A binder for ribosome-binding factor A from Mesoaciditogaceae faces a chemically mixed surface. Greasy helical side chains, which favor burial, lie near hydroxyls, charges and strand backbone, which need polar partners if they are to give up their water. All structures and binding effects described here come from computation, and none has been measured.

Target sequence: MGHKKEMMESEMVKIFSEALFNMKDPRIGGMISVTRVELSNDRRYAKVYLSIYEQDEQKNEEIFKIIEGAKGYFKTAIAQGIHTFKAPELSFIRDRGIEKSFELVKIFRKIENERHNQG

Starting binder: GSLEEFARVMLKLREELKGVEDYEERRRRLREAARRLPEEDREVIKEFFAIHFEGLSEEEAEKIAEALFDEEKEPKYYPAMSFMLSLLKMLSQ

Predicted starting complex, target first:
Amino acid sequence: MGHKKEMMESEMVKIFSEALFNMKDPRIGGMISVTRVELSNDRRYAKVYLSIYEQDEQKNEEIFKIIEGAKGYFKTAIAQGIHTFKAPELSFIRDRGIEKSFELVKIFRKIENERHNQG
Amino acid sequence: GSLEEFARVMLKLREELKGVEDYEERRRRLREAARRLPEEDREVIKEFFAIHFEGLSEEEAEKIAEALFDEEKEPKYYPAMSFMLSLLKMLSQ
């Protein structure tokens, strides 16, 4: 029983990651990842954990609220991705585990800018 | 530094996904491209996760590279795949 729940949680991470990737709201800039999903035992509720790679806390909160306001979009993605599974009610939670990777984004942009300037 | 090495590996992976816009195709191409990386480049990815992601044990960091290279481990470690795909999308803009 725990194995099936874990597999479904992992599949939901995949589906939510794709839905987030395809989200076209221009205010959702930068890097956002779905880090885990916790289903309730009756499958009626799901906690969706997000890491938002924005150092400005106000902007970080704004992005989070946009995602929270789009629950219907995410429920639709689950309903389409798992045919025999009724979409649960969603709660979004910030995950703090990987936000310290901001330095990487700056390094890549520095490398990319150097290549543009050189040719 | 180790971050600069990681960034250069990411540039290689970005080229492998160039022109691919479908999420599922990008996911599969990323795994294929990562599997073709030389061992030294795969170690760079592994070290990145071990150094720069708080909350990962050394064991978890080692398994993240395997999840990128081994389809059977992907479901359990999909958050690493999610991070890589998000980063590569951002780098392609």
């Amino acid at each position: 029983m725990g194995h099936k729940k874990e597999m479904m949680e992992s599949e939901m991470v995949k589906i939510f990651s794709e839905a987030l990737f395809n989200m076209k709201d221009p205010r959702i800039g930068g890097m956002i990842s779905v880090t885990r999903v916790e289903l309730s035992n009756d499958r009626r509720y799901a906690k969706v954990y997000l890491s938002i790679y924005e150092q400005d806390e106000q902007k970080n909160e704004e992005i989070f609220k946009i995602i929270e306001g789009a629950k219907g979009y995410f429920k639709t993605a689950i309903a389409q991705g798992i045919h025999t599974f009724k979409a649960p009610e969603l709660s979004f939670i910030r995950d703090r585990g990987i936000e310290k990777s901001f330095e990487l984004v700056k390094i890549f942009r520095k490398i990319e800018n150097e290549r543009h300037n050189q040719g | 530094g180790s971050l600069e090495e990681f960034a250069r590996v990411m540039l290689k992976l970005r080229e492998e996904l160039k022109g691919v816009e479908d999420y599922e195709e990008r996911r599969r191409r990323l795994r294929e491209a990562a599997r073709r990386l030389p061992e030294e480049d795969r170690e760079v990815i592994k070290e990145f996760f071990a150094i720069h992601f708080e909350g990962l044990s050394e064991e978890e960091a080692e398994k993240i590279a395997e999840a990128l290279f081994d389809e059977e481990k992907e479901p359990k470690y999909y958050p690493a795949m999610s991070f890589m795909l998000s980063l590569l999308k951002m780098l392609s803009q």

Each mutant is built on the best design so far, the incumbent, and compared with it. Swapped residues always belong to the binder, and target residues are identified as such.

The first mutant has isoleucine in place of Tyr23, lysine in place of Phe53 and arginine in place of Leu91. Tyr23 lies against target Ser17, Glu18 and Phe21, Phe53 against target Ile98, and Leu91 against target Phe108. Computationally, this binder compares unfavorably with the starting design. No reliable bound arrangement emerges, so any explanation is tentative, but two nonpolar contact residues have become charged and may resist burial.

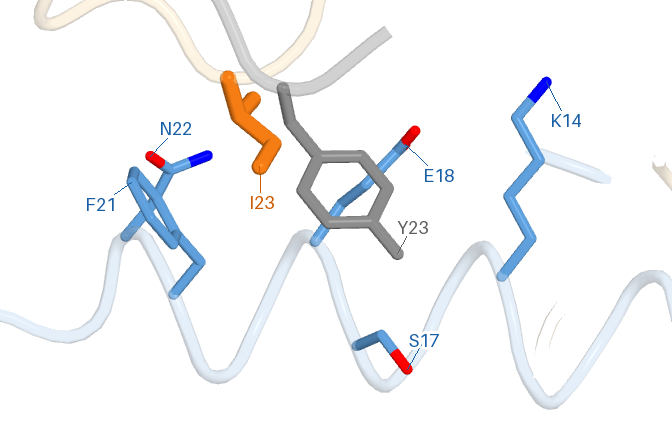
Isoleucine in place of Tyr23 near target Ser17, Glu18 and Phe21, with the old side chain gray, the new one orange and target residues blue. Throughout, dashed lines are the polar contacts of just the one model drawn; the text goes by what most predictions agree on, which may be fewer bonds.

Consider proline in place of Tyr23, arginine in place of Glu62 and isoleucine in place of Met90. Tyr23 has the same partners, Glu62 has no lasting one, and Met90 rests on target Gly30 and Val105. Predicted affinity is lowered, and the starting design stays. The binding mode is again uncertain. Proline removes the ring and may disturb helix 2, though the swaps cannot be separated.

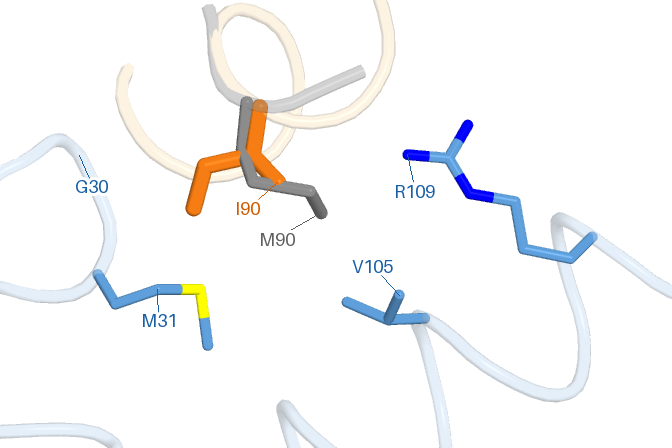
Isoleucine in place of Met90, with target Gly30, Met31, Val105 and Arg109.

The next change puts isoleucine in place of Leu11, which contacts target Phe108 and Ile111, and proline in place of Glu54, a loop residue grazing target Gly97. The predicted outcome is an improvement, and this mutant becomes the incumbent. Ile11 keeps the same partners, Pro54 brushes target Gly97 and Ile98, and binder Phe48 also reaches that isoleucine. Proline may stiffen the loop, but the contacts change too little to settle the cause.

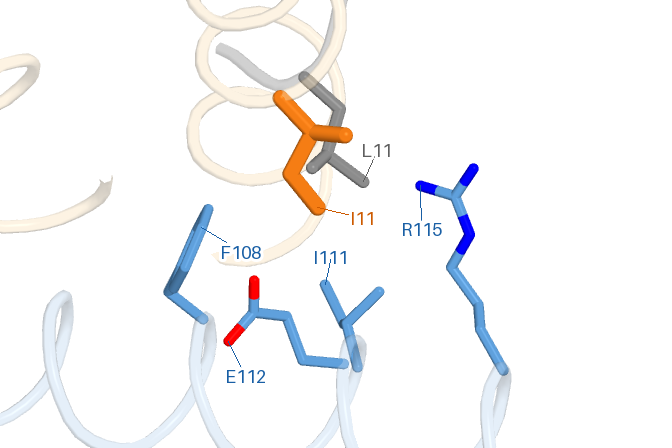
Isoleucine in place of Leu11, with target Phe108, Ile111, Glu112 and Arg115.

Another mutant has tyrosine in place of Phe53, glutamate in place of Pro79 and valine in place of Met90. The old residues touch, respectively, target Ile98, target Val13 and Thr35, and target Gly30, Met31 and Val105. In a word, the prediction is better, and all three swaps are kept. Binder Tyr53 stays on target Ile98, while Glu79 only skims target Thr35. Val90 gives up target Val105 but hydrogen-bonds through its backbone to target Arg109, and binder Ser86 gains target Met31. The shorter side chain may let helix 5 settle closer.

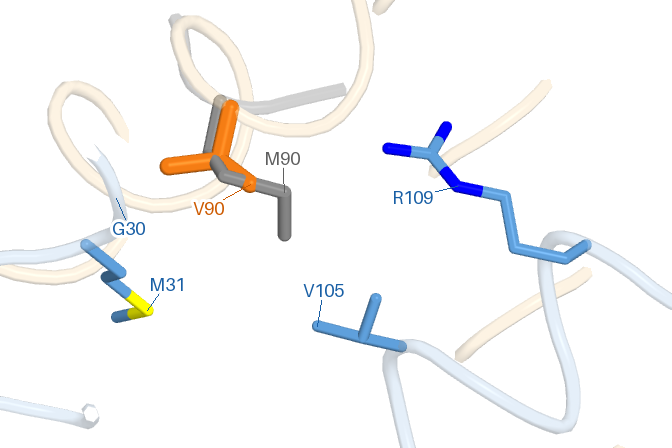
Valine in place of Met90, with target Gly30, Met31, Val105 and Arg109.

Aspartate in place of Glu79 comes with alanine in place of Ser82. Glu79 is in slight contact with target Thr35, whereas Ser82 hydrogen-bonds to target Ser17 and the backbone of target Val34. With these swaps, computed affinity decreases, and neither is kept. Asp79 meets target Val13, and binder Glu74 gains a salt bridge to target Lys14, but Ala82 cannot make the serine's bonds. Leaving those polar groups without their partner is the likely cost.

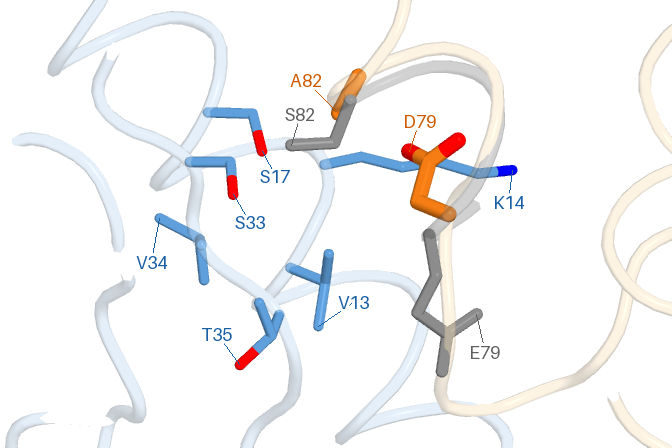
Alanine in place of Ser82 and aspartate in place of Glu79, with target Val13, Ser17, Val34 and Thr35.

The following mutant carries phenylalanine in place of Tyr23, aspartate in place of Glu74 and asparagine in place of Tyr78. Tyr23 covers target Ser17, Glu18 and Phe21, Glu74 has no persistent contact, and Tyr78 leans on target Val13 and Lys14. Computationally, it binds more favorably than the incumbent and replaces it. Phe23 retains the tyrosine's partners, and Asp74 grazes target Met7. Asn78 hydrogen-bonds to both the side chain and backbone of target Ser10. Binder Tyr53 leaves target Ile98 to bond with the backbone of target Thr35, against which Pro54 now rests too. This polar network plausibly accounts for the gain.

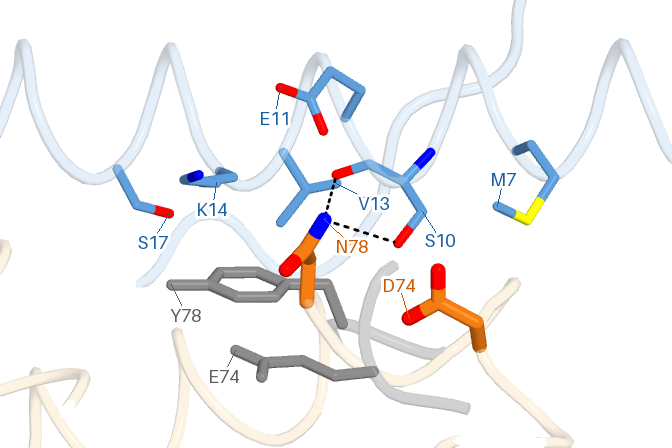
Asparagine in place of Tyr78 and aspartate in place of Glu74, with target Met7, Ser10, Val13 and Lys14.

Consider aspartate in place of Glu24, which sits near the like charge of target Glu18, and tryptophan in place of Asp74, at the fringe of target Met7. Predicted affinity is neither appreciably raised nor lowered, so the incumbent stands. Asp24 preserves the repulsion, and Trp74 finds no regular partner. Binder Asn78 loses a bond to target Ser10, without evident penalty.

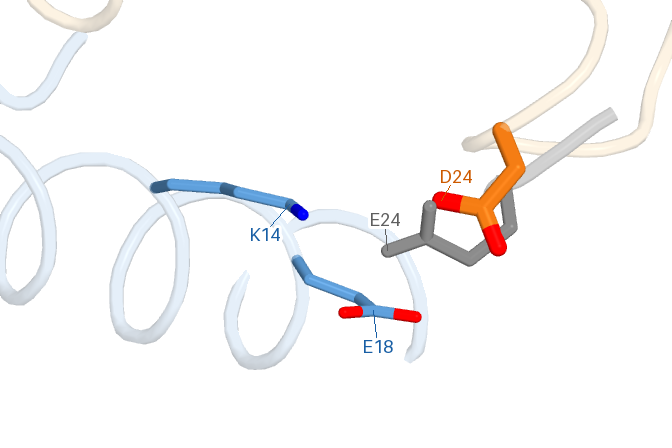
Aspartate in place of Glu24, with target Lys14 and Glu18.

The binder next receives tyrosine in place of Phe23, on the patch around target Phe21, and glutamine in place of Asn78, the hydrogen-bonding partner of target Ser10. The modelled outcome is a decline, and the pair is dropped. Tyr23 touches the same residues as before. Gln78 contacts target Ser10 and Val13 without hydrogen bonds, and binder Tyr53 and Pro54 leave target Thr35. The longer amide probably cannot reproduce the geometry of asparagine.

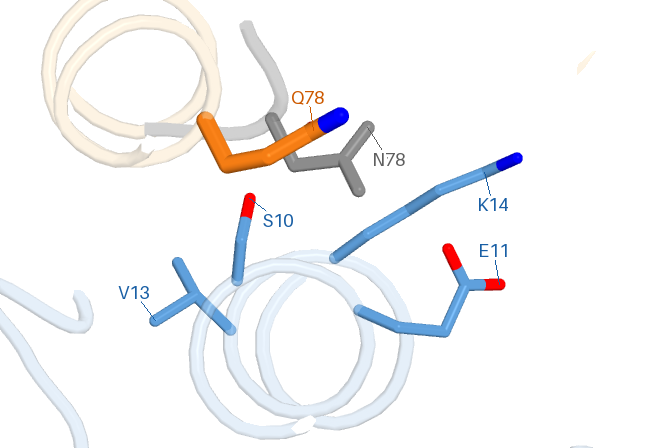
Glutamine in place of Asn78, with target Ser10, Val13 and Lys14.

Asparagine in place of Phe23 is paired with valine in place of Lys89. Both original residues press on target Phe21, and Phe23 also spans target Ser17 and Glu18. The prediction can be summed up as much worse, leaving the incumbent unchanged. Asn23 no longer reaches target Ser17, Val89 scarcely meets target Phe21, and binder Arg26 loses that ring altogether. Two smaller side chains probably leave it poorly covered. Binder Ser86 also loses its bond to the backbone of target Ile32.

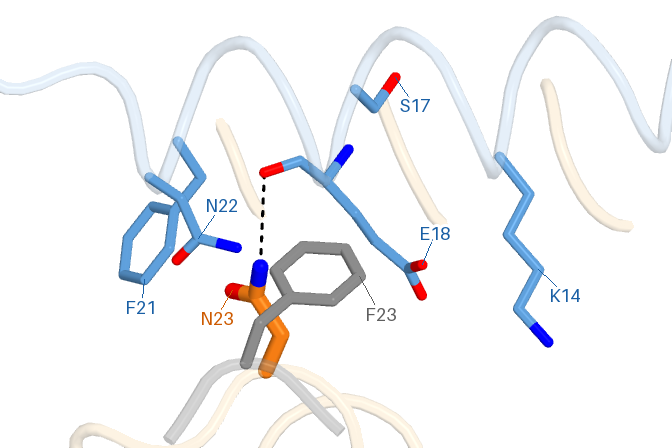
Asparagine in place of Phe23, with target Ser17, Glu18 and Phe21.

The next mutant has glycine in place of Glu21, a loop residue in glancing contact with target Phe21, and glutamate in place of Asn78, which bonds to target Ser10. Affinity is expected to decrease, and the swaps are discarded. Gly21 remains peripheral. Glu78 lies on target Ser10, Val13 and Lys14 without hydrogen-bonding, and the binder loop again leaves target Thr35. As with glutamine, the added length may be a poor fit.

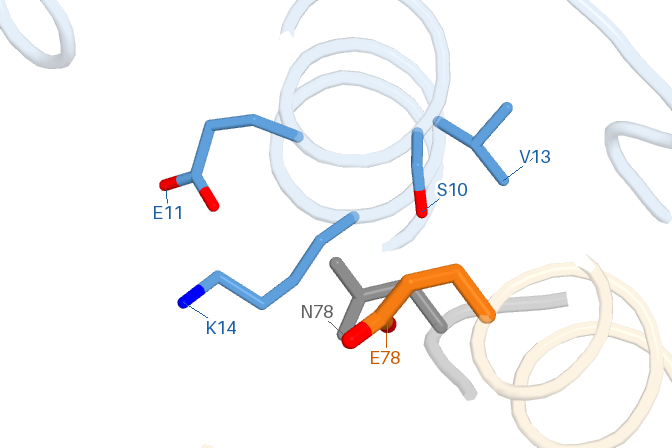
Glutamate in place of Asn78, with target Ser10, Val13 and Lys14.

Proline in place of Glu24, arginine in place of Phe48 and glutamine in place of Ser86 arrive together. Glu24 is near target Glu18, Phe48 contacts target Leu104, and Ser86 touches target Met31 and Ser33 while bonding to the backbone of target Ile32. Computationally, this mutant binds less favorably than the incumbent and is set aside. Pro24 meets target Glu18 without repulsion, but Arg48 has no stable contact and Gln86 retains only target Ser33. The lost aromatic contact and backbone bond may outweigh new helix 1 packing on target Phe108.

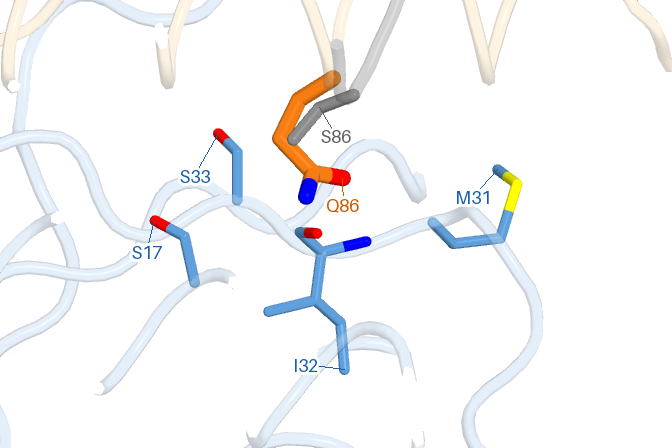
Glutamine in place of Ser86, with target Met31, Ile32 and Ser33.

Consider phenylalanine in place of Tyr53, tyrosine in place of Asn78 and proline in place of Glu79, all returns to the starting sequence. In the incumbent, Tyr53 bonds to the backbone of target Thr35, and both Asn78 and Glu79 bond to target Ser10. Predicted affinity is lowered, and the incumbent holds. Phe53 shifts to target Ile98, Tyr78 contacts target Ser10, Val13 and Lys14, and Pro79 meets target Thr35. None hydrogen-bonds to the target, and binder Gly55 and Leu56 release target Arg36. Packing alone seems a poor substitute here.

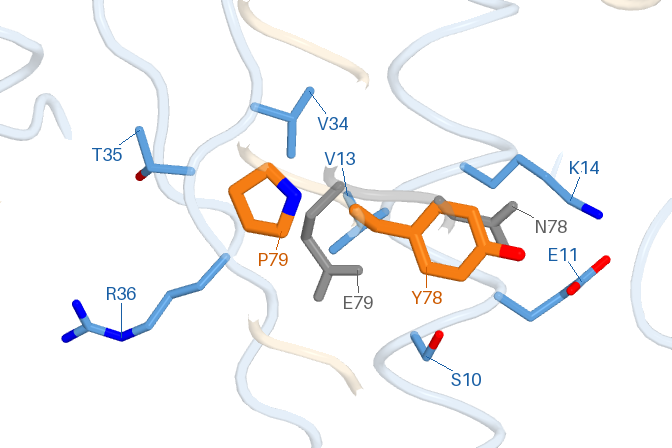
Tyrosine in place of Asn78 and proline in place of Glu79, with target Ser10, Val13, Lys14 and Thr35.

A further change puts phenylalanine in place of Glu21, at the margin of target Phe21, and methionine in place of Arg27, which lies against the similarly charged target Lys14. The computed outcome is essentially no change, and neither swap is adopted. The new ring hardly engages the target. Met27 keeps the lysine contact without the repulsion, but binder Ser86 and Leu87 lose target Met31. These effects may cancel, or each may be small.

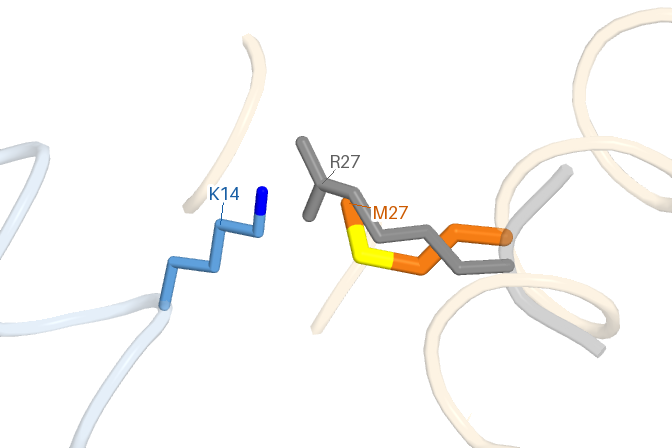
Methionine in place of Arg27, with target Lys14.

Alanine in place of Pro54 accompanies aspartate in place of Asn78. Pro54 rests on target Thr35 and Asp95, and Asn78 bonds to the side chain and backbone of target Ser10. Summed up, predicted binding is far worse, and the mutant is dropped. Ala54 merely brushes target Gly97, and the loop loses its bonds to target Thr35 and Arg36. Asp78 bonds only to the side chain of target Ser10. Although similar to asparagine in size, it lacks the amide NH₂ that can donate to a backbone carbonyl, which may explain part of the loss.

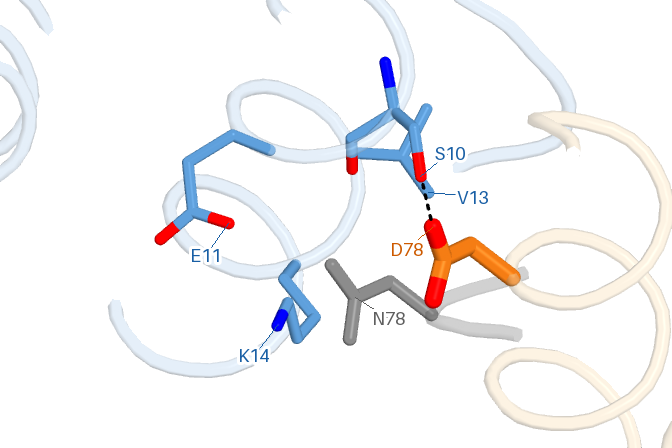
Aspartate in place of Asn78, with target Ser10, Val13 and Lys14.

The next pair is methionine in place of Glu21, on the edge of target Phe21, and serine in place of Asn78, the partner of target Ser10. With these swaps, affinity is predicted to fall sharply, so the incumbent remains. Met21 stays marginal. Ser78 still bonds to the side chain and backbone of target Ser10, yet its own backbone bond and its contact with target Lys14 disappear, and binder Tyr53 and Pro54 leave target Thr35. Hydrogen bonding alone appears insufficient, and the reach of asparagine may matter too.

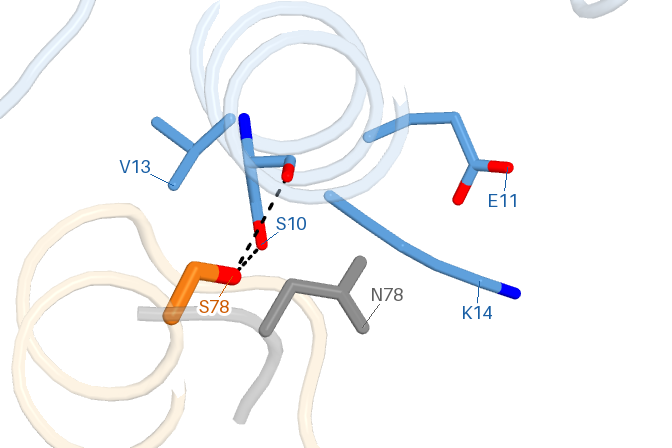
Serine in place of Asn78, with target Ser10, Val13 and Lys14.

Another mutant carries methionine in place of Ile11, arginine in place of Gly55 and aspartate in place of Asn78. Ile11 contacts target Ile111, the Gly55 backbone bonds to target Arg36, and Asn78 engages target Ser10. Computationally, it binds far less favorably than the incumbent and is not retained. Met11 adds target Phe108. Arg55 forms a salt bridge with target Asp95 but loses the backbone bond and brings positive charge beside target Arg36. Asp78 again misses the backbone of target Ser10, and the loop contacts with target Thr35 vanish, suggesting a shared cause with the earlier aspartate mutant.

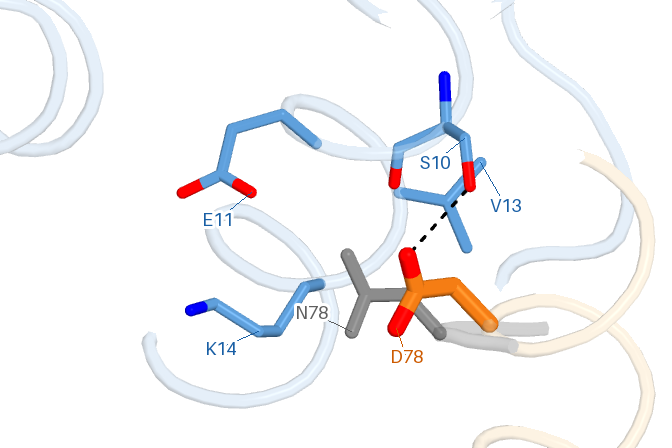
Aspartate in place of Asn78, with target Ser10, Glu11, Val13 and Lys14.

Consider lysine in place of Tyr53 and leucine in place of Pro54. Both old residues lie on target Thr35, with Tyr53 bonding to its backbone and Pro54 also touching target Asp95. Modelled affinity is lowered, and the incumbent stays. Lys53 has no consistent partner, Leu54 only grazes target Gly97 and Ser101, and binder Leu56 loses target Arg36. Since Asn78 is still present, the loop seems to contribute in its own right.

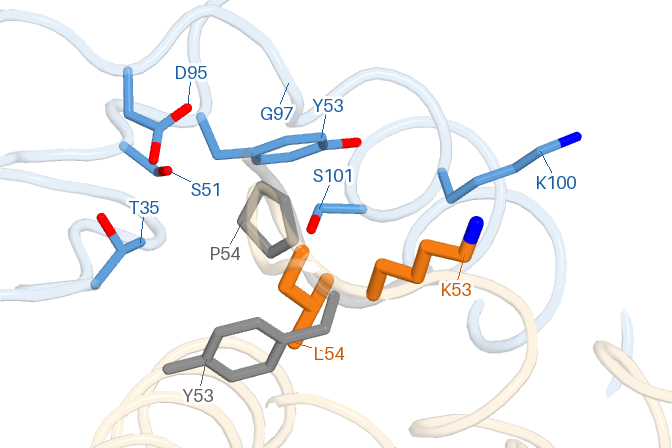
Leucine in place of Pro54 and lysine in place of Tyr53, with target Thr35, Asp95, Gly97 and Ser101.

The binder then receives valine in place of Arg14, threonine in place of Ser86 and valine in place of Leu91. Arg14 sits near the positive target Arg115, Ser86 contacts target Met31 and Ser33 and bonds to the backbone of target Ile32, and Leu91 touches target Phe108. The predicted outcome is an improvement, making this the incumbent. Val14 and binder Met10 join the packing on target Phe108, and Val91 adds target Leu104. Thr86 preserves the backbone bond while packing against target Ile32, Ser33 and Tyr53. Relief of repulsion and fuller nonpolar burial could both contribute.

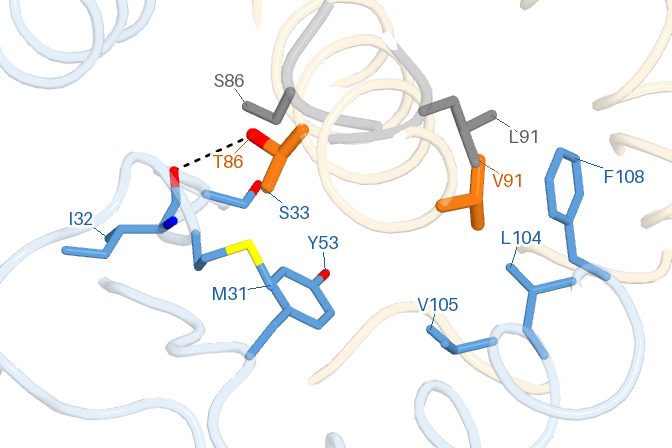
Threonine in place of Ser86 and valine in place of Leu91, with target Ile32, Ser33, Tyr53, Leu104 and Phe108.

Methionine in place of Leu3 comes with leucine in place of Met10, two helix 1 residues that touch target Ile107 and Phe108, respectively. In a word, predicted binding is better, and both swaps are carried forward. Each new side chain keeps the old partner and adds target Leu104, while binder Thr86 gains target Met31 and Val91 gains target Val105. A closer fit between nonpolar surfaces is the likely reason.

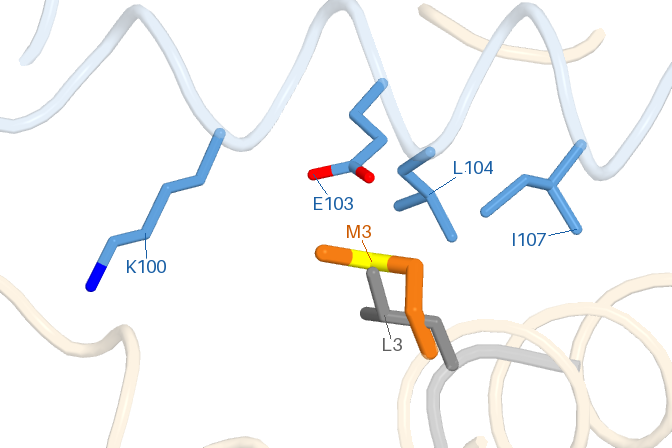
Methionine in place of Leu3, with target Lys100, Glu103, Leu104 and Ile107.

This mutant is the best overall. It is predicted to bind far better than the starting design, with a confidently modelled interface.

Final binder: GSMEEFARVLIKLVEELKGVEDFEERRRRLREAARRLPEEDREVIKEFFAIHYPGLSEEEAEKIAEALFDEEKDPKYNEAMSFMLTLLKVVSQ

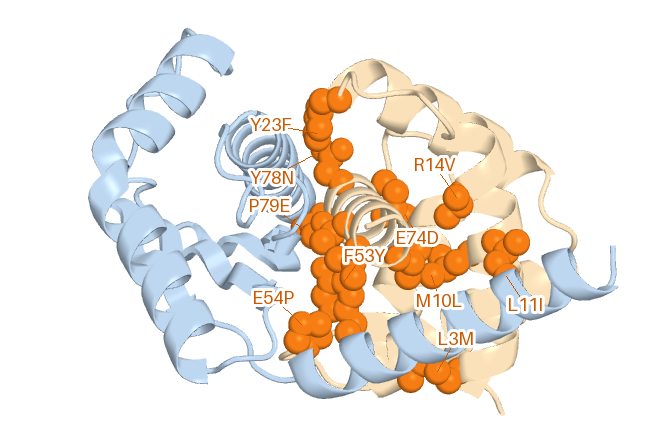
The final complex, with the target pale blue, the binder pale orange and side chains that differ from the start as orange spheres.

The predictions favor nonpolar side chains against target Leu104, Val105, Ile107, Phe108 and Ile111, supplied by binder Met3, Phe6, Leu10, Ile11, Val14 and Val91. They also favor an aromatic ring at binder position 23, over target Phe21, and the compact Val90 beside target Met31.

On the polar surface, the predictions favor precisely placed hydrogen-bonding groups. Binder Asn78, alongside Glu79, engages target Ser10, and small hydroxyl residues at binder positions 82 and 86 satisfy the backbone of target Val34 and Ile32. Binder Tyr53, Pro54 and Gly55 hold the loop against target Thr35 and Arg36. Every mutant that replaces Asn78 is predicted to bind worse and loses the tyrosine's bond to target Thr35, which suggests that these two regions are coupled.

The computed results argue against positive charge at binder positions 48, 53, 55 and 91, against removing the ring at 23 or the hydroxyls at 82 and 86, and against even close relatives of asparagine at 78. Binder positions 21, 24, 27 and 74 appear more tolerant. Because every mutant combines swaps, these preferences are inferences from patterns, and no single swap's effect is isolated.